# A minibinder against a Streptomyces transglutaminase-like protein

The target, a transglutaminase-like superfamily protein from Streptomyces: MREADDAYSYTRTAFEFVRDVISHSADSGDPRVPWRASDVLATRNGICYAKSVALTALLRARGVPAGLCCQRLTGDGTHPVVHGLVALRLPGHDRWVRVDPRGNGPGIDAQFSPEKERLAWAVREEFNEIDYPVVYAAPPEVILPALRGARNRSELWQNLPVGL

The starting binder, 73 residues long: MTREELIERLREIDRAAADPDVSEEELEELWEEIADYIDEFSNPGGAVQFRGPPKNKKNYRLTARVLVALLEV

The site was largely helical. The target offered a hydrophobic surface around Phe17, Val21, Leu41 and Leu58, bordered by the charged Glu16, Arg19, Asp20, Arg44 and Arg62. The binder met it with its third and fourth helices and adjoining loops. All the structures and binding effects here came from computer prediction, with none measured at the bench.

## The binder's third and fourth helices

We begin with three changes to the binder: Gln49 to Trp, Arg51 to Val and Ala69 to Ile. Gln49 and Arg51 had grazed the target's Ala42 and Arg44 respectively, while Ala69 lay against its Tyr10 and Arg62. The variant was predicted to associate less readily than the starting design. No reliable pose emerged, so the cause stayed open.

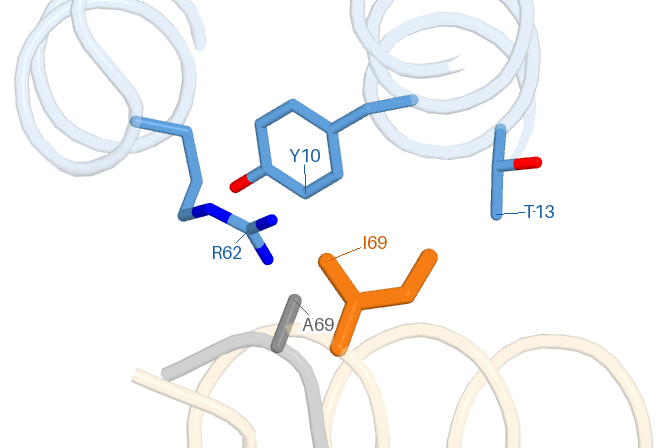
Ala69 to Ile near the target's Tyr10, Thr13 and Arg62, with the old side chain gray, the new one orange and target residues blue. Dashes in these pictures mark polar contacts in a single prediction; the text goes by what most predictions agree on, which may be fewer bonds.

Next came Leu67 to Ile, at a fourth-helix position with no consistent target contact. Carrying it, the binder formed a weaker predicted interaction and could not be placed with confidence. Isoleucine branches close to the backbone and may have suited the helix less well.

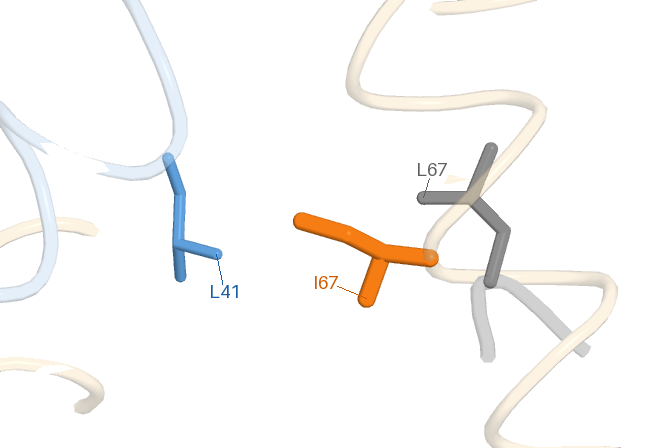
Leu67 to Ile, with the target's Leu41.

The following trial combined Gln49 to Leu, Asn59 to Glu and Ala69 to His. The old residues had touched the target's Ala42, Val21, and Tyr10 and Arg62, respectively. This one was a keeper, predicted to bind better, and became the working design. Leu49 settled against the target's Leu41 and made a backbone hydrogen bond with Ala42. Glu59 still met Val21, and His69 kept the Tyr10 contact and a backbone hydrogen bond to Arg62. Pairing two leucines plausibly helped, though no change was isolated.

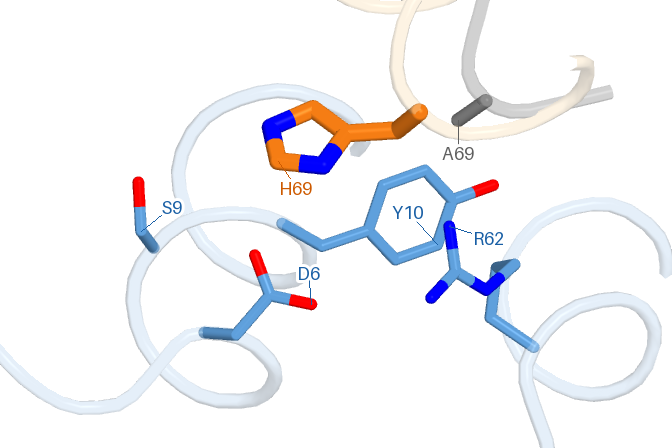
Ala69 to His, with the target's Asp6, Ser9, Tyr10 and Arg62.

Then came Leu49 to Phe, Phe50 to Leu and Leu70 to Tyr. Leu49 had rested on the target's Leu41 and Phe50 on its Phe17, while Leu70 brushed Tyr10, Leu58, Ala61 and Arg62. Predicted affinity fell far below the working design's, with no dependable pose. Resizing three hydrophobic side chains at once may have spoiled the fit.

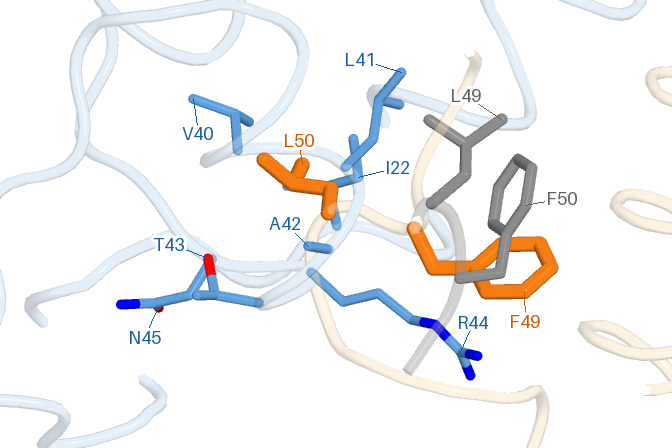
Phe50 to Leu and Leu49 to Phe, laid onto the earlier pose, near the target's Leu41, Ala42 and Arg44.

## Beside the target's Asp20 and Val21

Glu59 to Asn restored the original residue where the binder touched the target's Val21. According to the prediction, this variant bound about as well as the working design, so Glu59 stayed. Asn59 also met Val21, although the binder's Leu49 lost its hydrogen bond with Ala42. The earlier gain therefore probably came from position 49, position 69 or both.

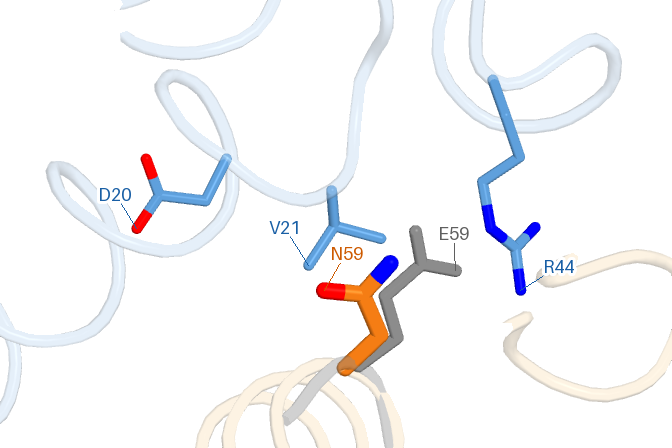
Glu59 to Asn, with the target's Asp20, Val21 and Arg44.

Lys58 to Arg altered a binder residue that formed a salt bridge with the target's Asp20, close to the like-charged Arg19. Modelled binding was essentially unaffected, and lysine remained. Arginine bridged to both Glu16 and Asp20 but still sat near Arg19. Perhaps an extra salt bridge was worth little where water competed for the charges.

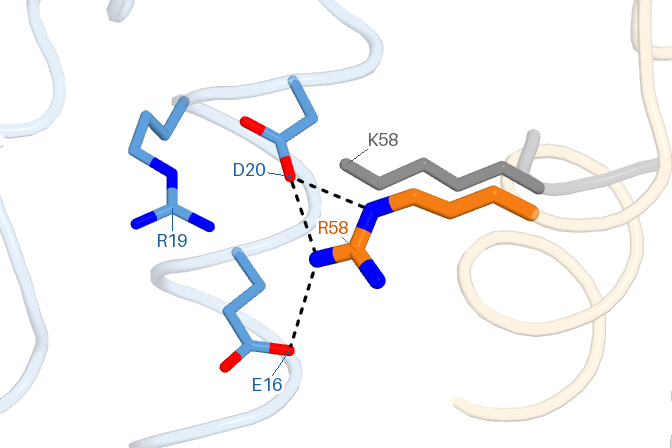
Lys58 to Arg, with the target's Glu16, Arg19 and Asp20.

## Around the target's Arg62

His69 to Gly removed a side chain that had leaned on the target's Tyr10. The variant was predicted to associate more readily and became the working design. Gly69 gave up Tyr10 but retained the backbone hydrogen bond to Arg62. The side chain thus seemed dispensable, and removing it may have eased crowding, though the contacts alone did not explain the gain.

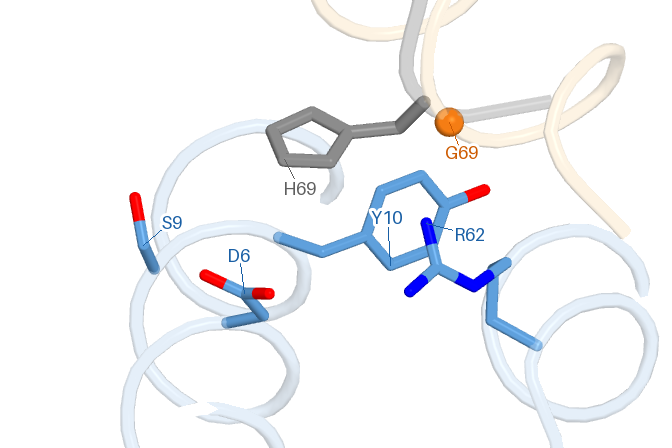
His69 to Gly, with the target's Asp6, Ser9, Tyr10 and Arg62.

Val73 to Tyr changed the binder's last residue, which lay on the target's Arg62. With tyrosine, the computed interaction was stronger, and the change was carried forward. Tyr73 covered both Arg62 and Gly63, while the binder's Leu70 shifted from the target's Leu58 to Tyr10 and Ala61. A broad aromatic ring likely suited the flat surfaces of arginine and glycine.

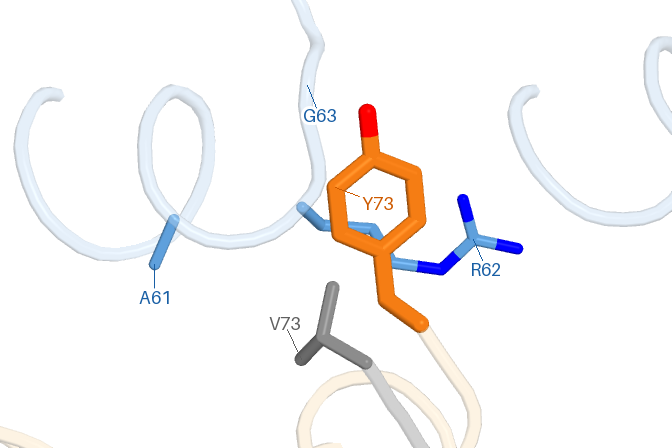
Val73 to Tyr, with the target's Ala61, Arg62 and Gly63.

Leu49 to Met, Glu59 to Gln and Tyr73 to Ala came together, at positions touching the target's Leu41, Val21, and Arg62 and Gly63, respectively. The variant was predicted to bind worse and was dropped. Met49 and Gln59 kept their partners, but Ala73 reached only Arg62, and the binder's Leu70 lost Ala61. The missing ring was a reasonable suspect, though the other changes could have contributed.

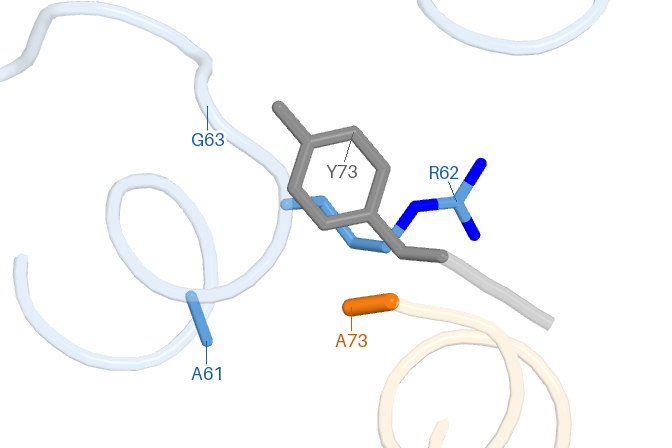
Tyr73 to Ala, with the target's Ala61, Arg62 and Gly63.

## Across the face around the target's Phe17

The next trial joined Gly52 to Glu, Lys58 to Asn and Val66 to Ala. Gly52 had made a backbone hydrogen bond to the target's Arg44, Lys58 had paired with Asp20, and Val66 had sat on Thr13 and Phe17. Predicted affinity decreased sharply, and no trustworthy pose was found. A stiffer loop, a missing charge or thinner hydrophobic packing could each have been responsible.

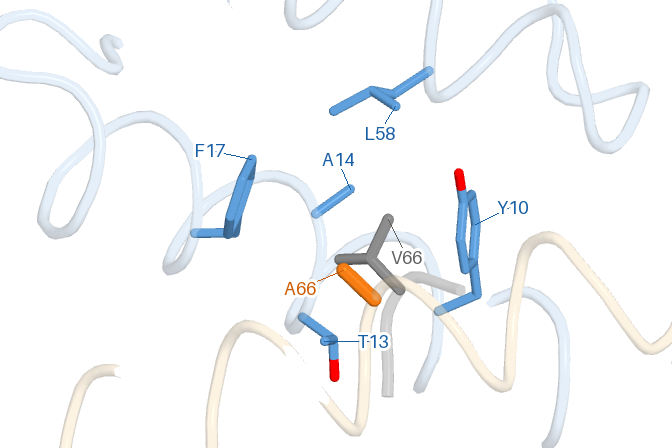
Val66 to Ala, with the target's Tyr10, Thr13, Ala14, Phe17 and Leu58.

Leu49 to Ile, Leu62 to Gly and Thr63 to Val followed. Leu49 had contacted the target's Leu41, Leu62 its Glu16, Phe17 and Val21, and Thr63 its Phe17. The prediction was for much worse binding. Val63 held Phe17, but Gly62 scarcely reached it, Ile49 only skimmed Ser38 and Leu41, and the binder's Lys58 lost its salt bridge. Glycine probably left a hollow, although it was not tested alone.

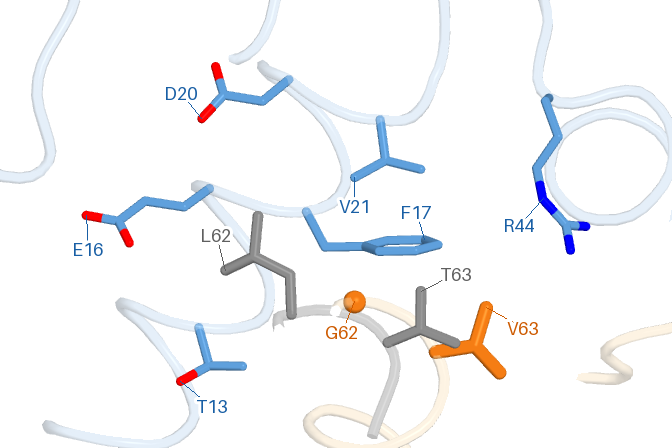
Leu62 to Gly and Thr63 to Val, with the target's Glu16, Phe17 and Val21.

Lys58 to Arg, at the salt bridge with the target's Asp20, was tried again in the current working design. Modelled binding once more held about level, and lysine stayed. Arginine again added Glu16 while remaining near Arg19, suggesting that either positive residue served.

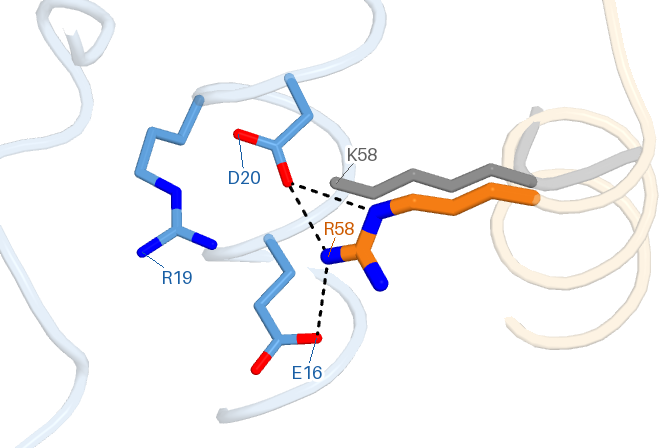
Lys58 to Arg beside the target's Glu16, Arg19 and Asp20.

Another trial combined Leu49 to Phe, Glu59 to Val and Gly69 to Pro, where the old residues met the target's Leu41, Val21 and Arg62, respectively. The variant was expected to associate far less readily. Phe49 and Val59 kept their partners, while Pro69 touched Tyr10 but lacked the hydrogen bond to Arg62. The binder's Leu62 also lost Val21, and its Thr63 lost Phe17. Proline may have distorted the helix, though the blame could not be assigned.

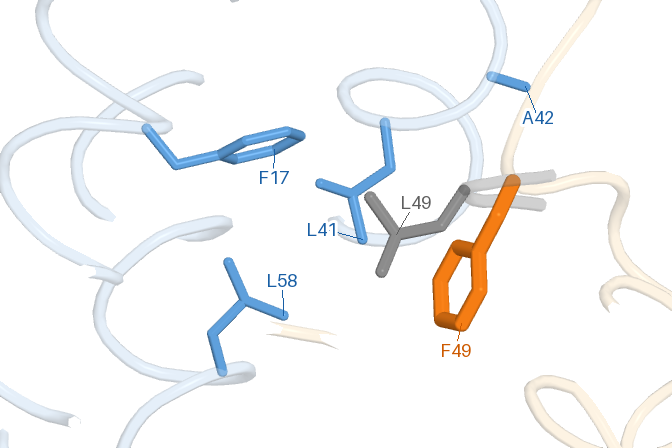
Leu49 to Phe, with the target's Phe17, Leu41, Ala42 and Leu58.

Arg65 to Asn shortened a binder side chain that lay against the target's Thr13. Carrying it, the binder made a weaker predicted interaction, so arginine stayed. Asn65 hardly reached Thr13. Arginine's long carbon stem had probably supplied useful packing, and asparagine is also a poorer helix former.

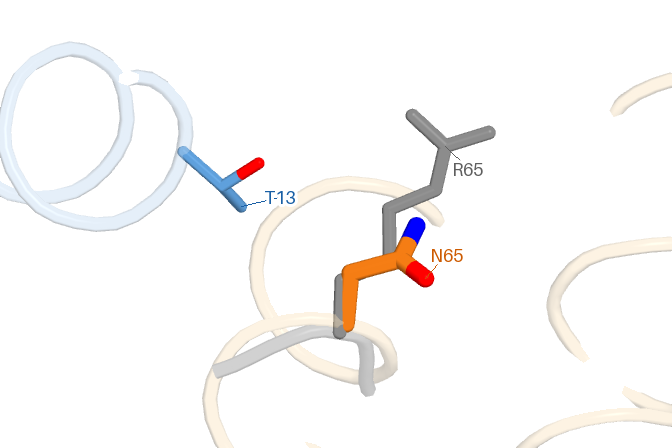
Arg65 to Asn, with the target's Thr13.

Leu62 to Val trimmed the binder residue spanning the target's Glu16, Phe17 and Val21. It was predicted to bind far worse and was discarded. Val62 touched Thr13 and Phe17 but missed Glu16 and Val21, and the binder's Arg51 lost its backbone hydrogen bond to Arg44. Together with the glycine variant, this suggested that the position needed leucine's reach as well as hydrophobicity.

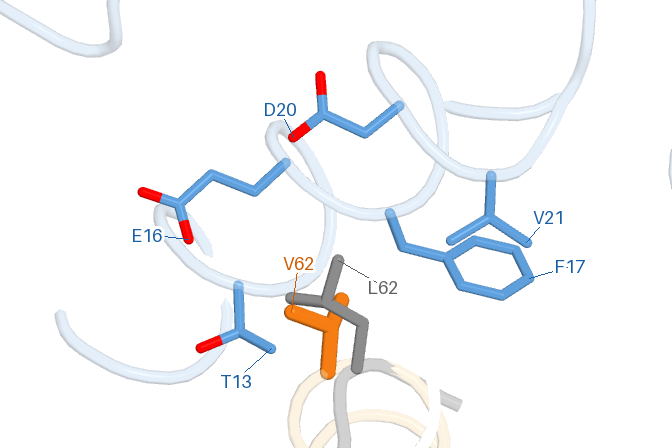
Leu62 to Val, with the target's Thr13, Glu16, Phe17, Asp20 and Val21.

Leu49 to Val, Gly69 to Asp and Leu70 to Val were made together. The old residues had engaged the target's Leu41, Arg62, and Tyr10 and Ala61, respectively. Computed affinity dropped steeply, with no convincing pose. Shortening both leucines may have cost packing, but their effects could not be separated from the aspartate's.

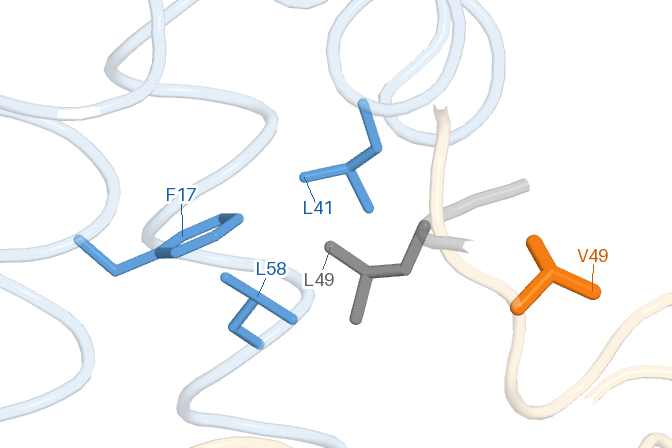
Leu49 to Val, laid onto the earlier pose, with the target's Phe17, Leu41 and Leu58.

## The whole interface

The best design carried Gln49 to Leu, Asn59 to Glu, Ala69 to Gly and Val73 to Tyr. It had a confidently modelled interface and was predicted to bind far better than the start.

Its sequence: MTREELIERLREIDRAAADPDVSEEELEELWEEIADYIDEFSNPGGAVLFRGPPKNKKEYRLTARVLVGLLEY

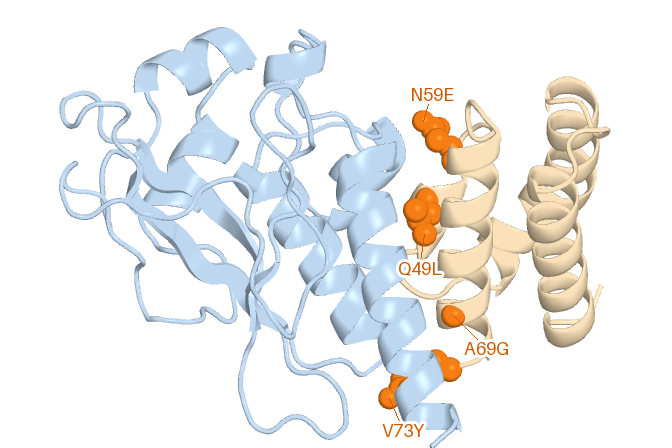
The final complex, target pale blue and binder pale orange, with side chains that differ from the start as orange spheres.

So what did this target want? The predictions favored a hydrophobic center, with the binder's Leu62 spanning the target's Phe17 and Val21, supported by Thr63 and Val66. At the edges, single changes favored long Arg65 against Thr13, tiny Gly69 with its backbone bond to Arg62, and aromatic Tyr73 over Arg62 and Gly63. Binder position 58 accepted lysine or arginine opposite Asp20, and position 59 glutamate or asparagine. Leu49 on the target's Leu41, Leu70 on Tyr10 and Ala61, and the loop's backbone bonds to Arg44 looked worth preserving, though none was tested alone.

The predictions argued against shrinking the binder's Leu62, shortening Arg65 or putting isoleucine at 67, and more tentatively against proline at 69 or alanine at 73.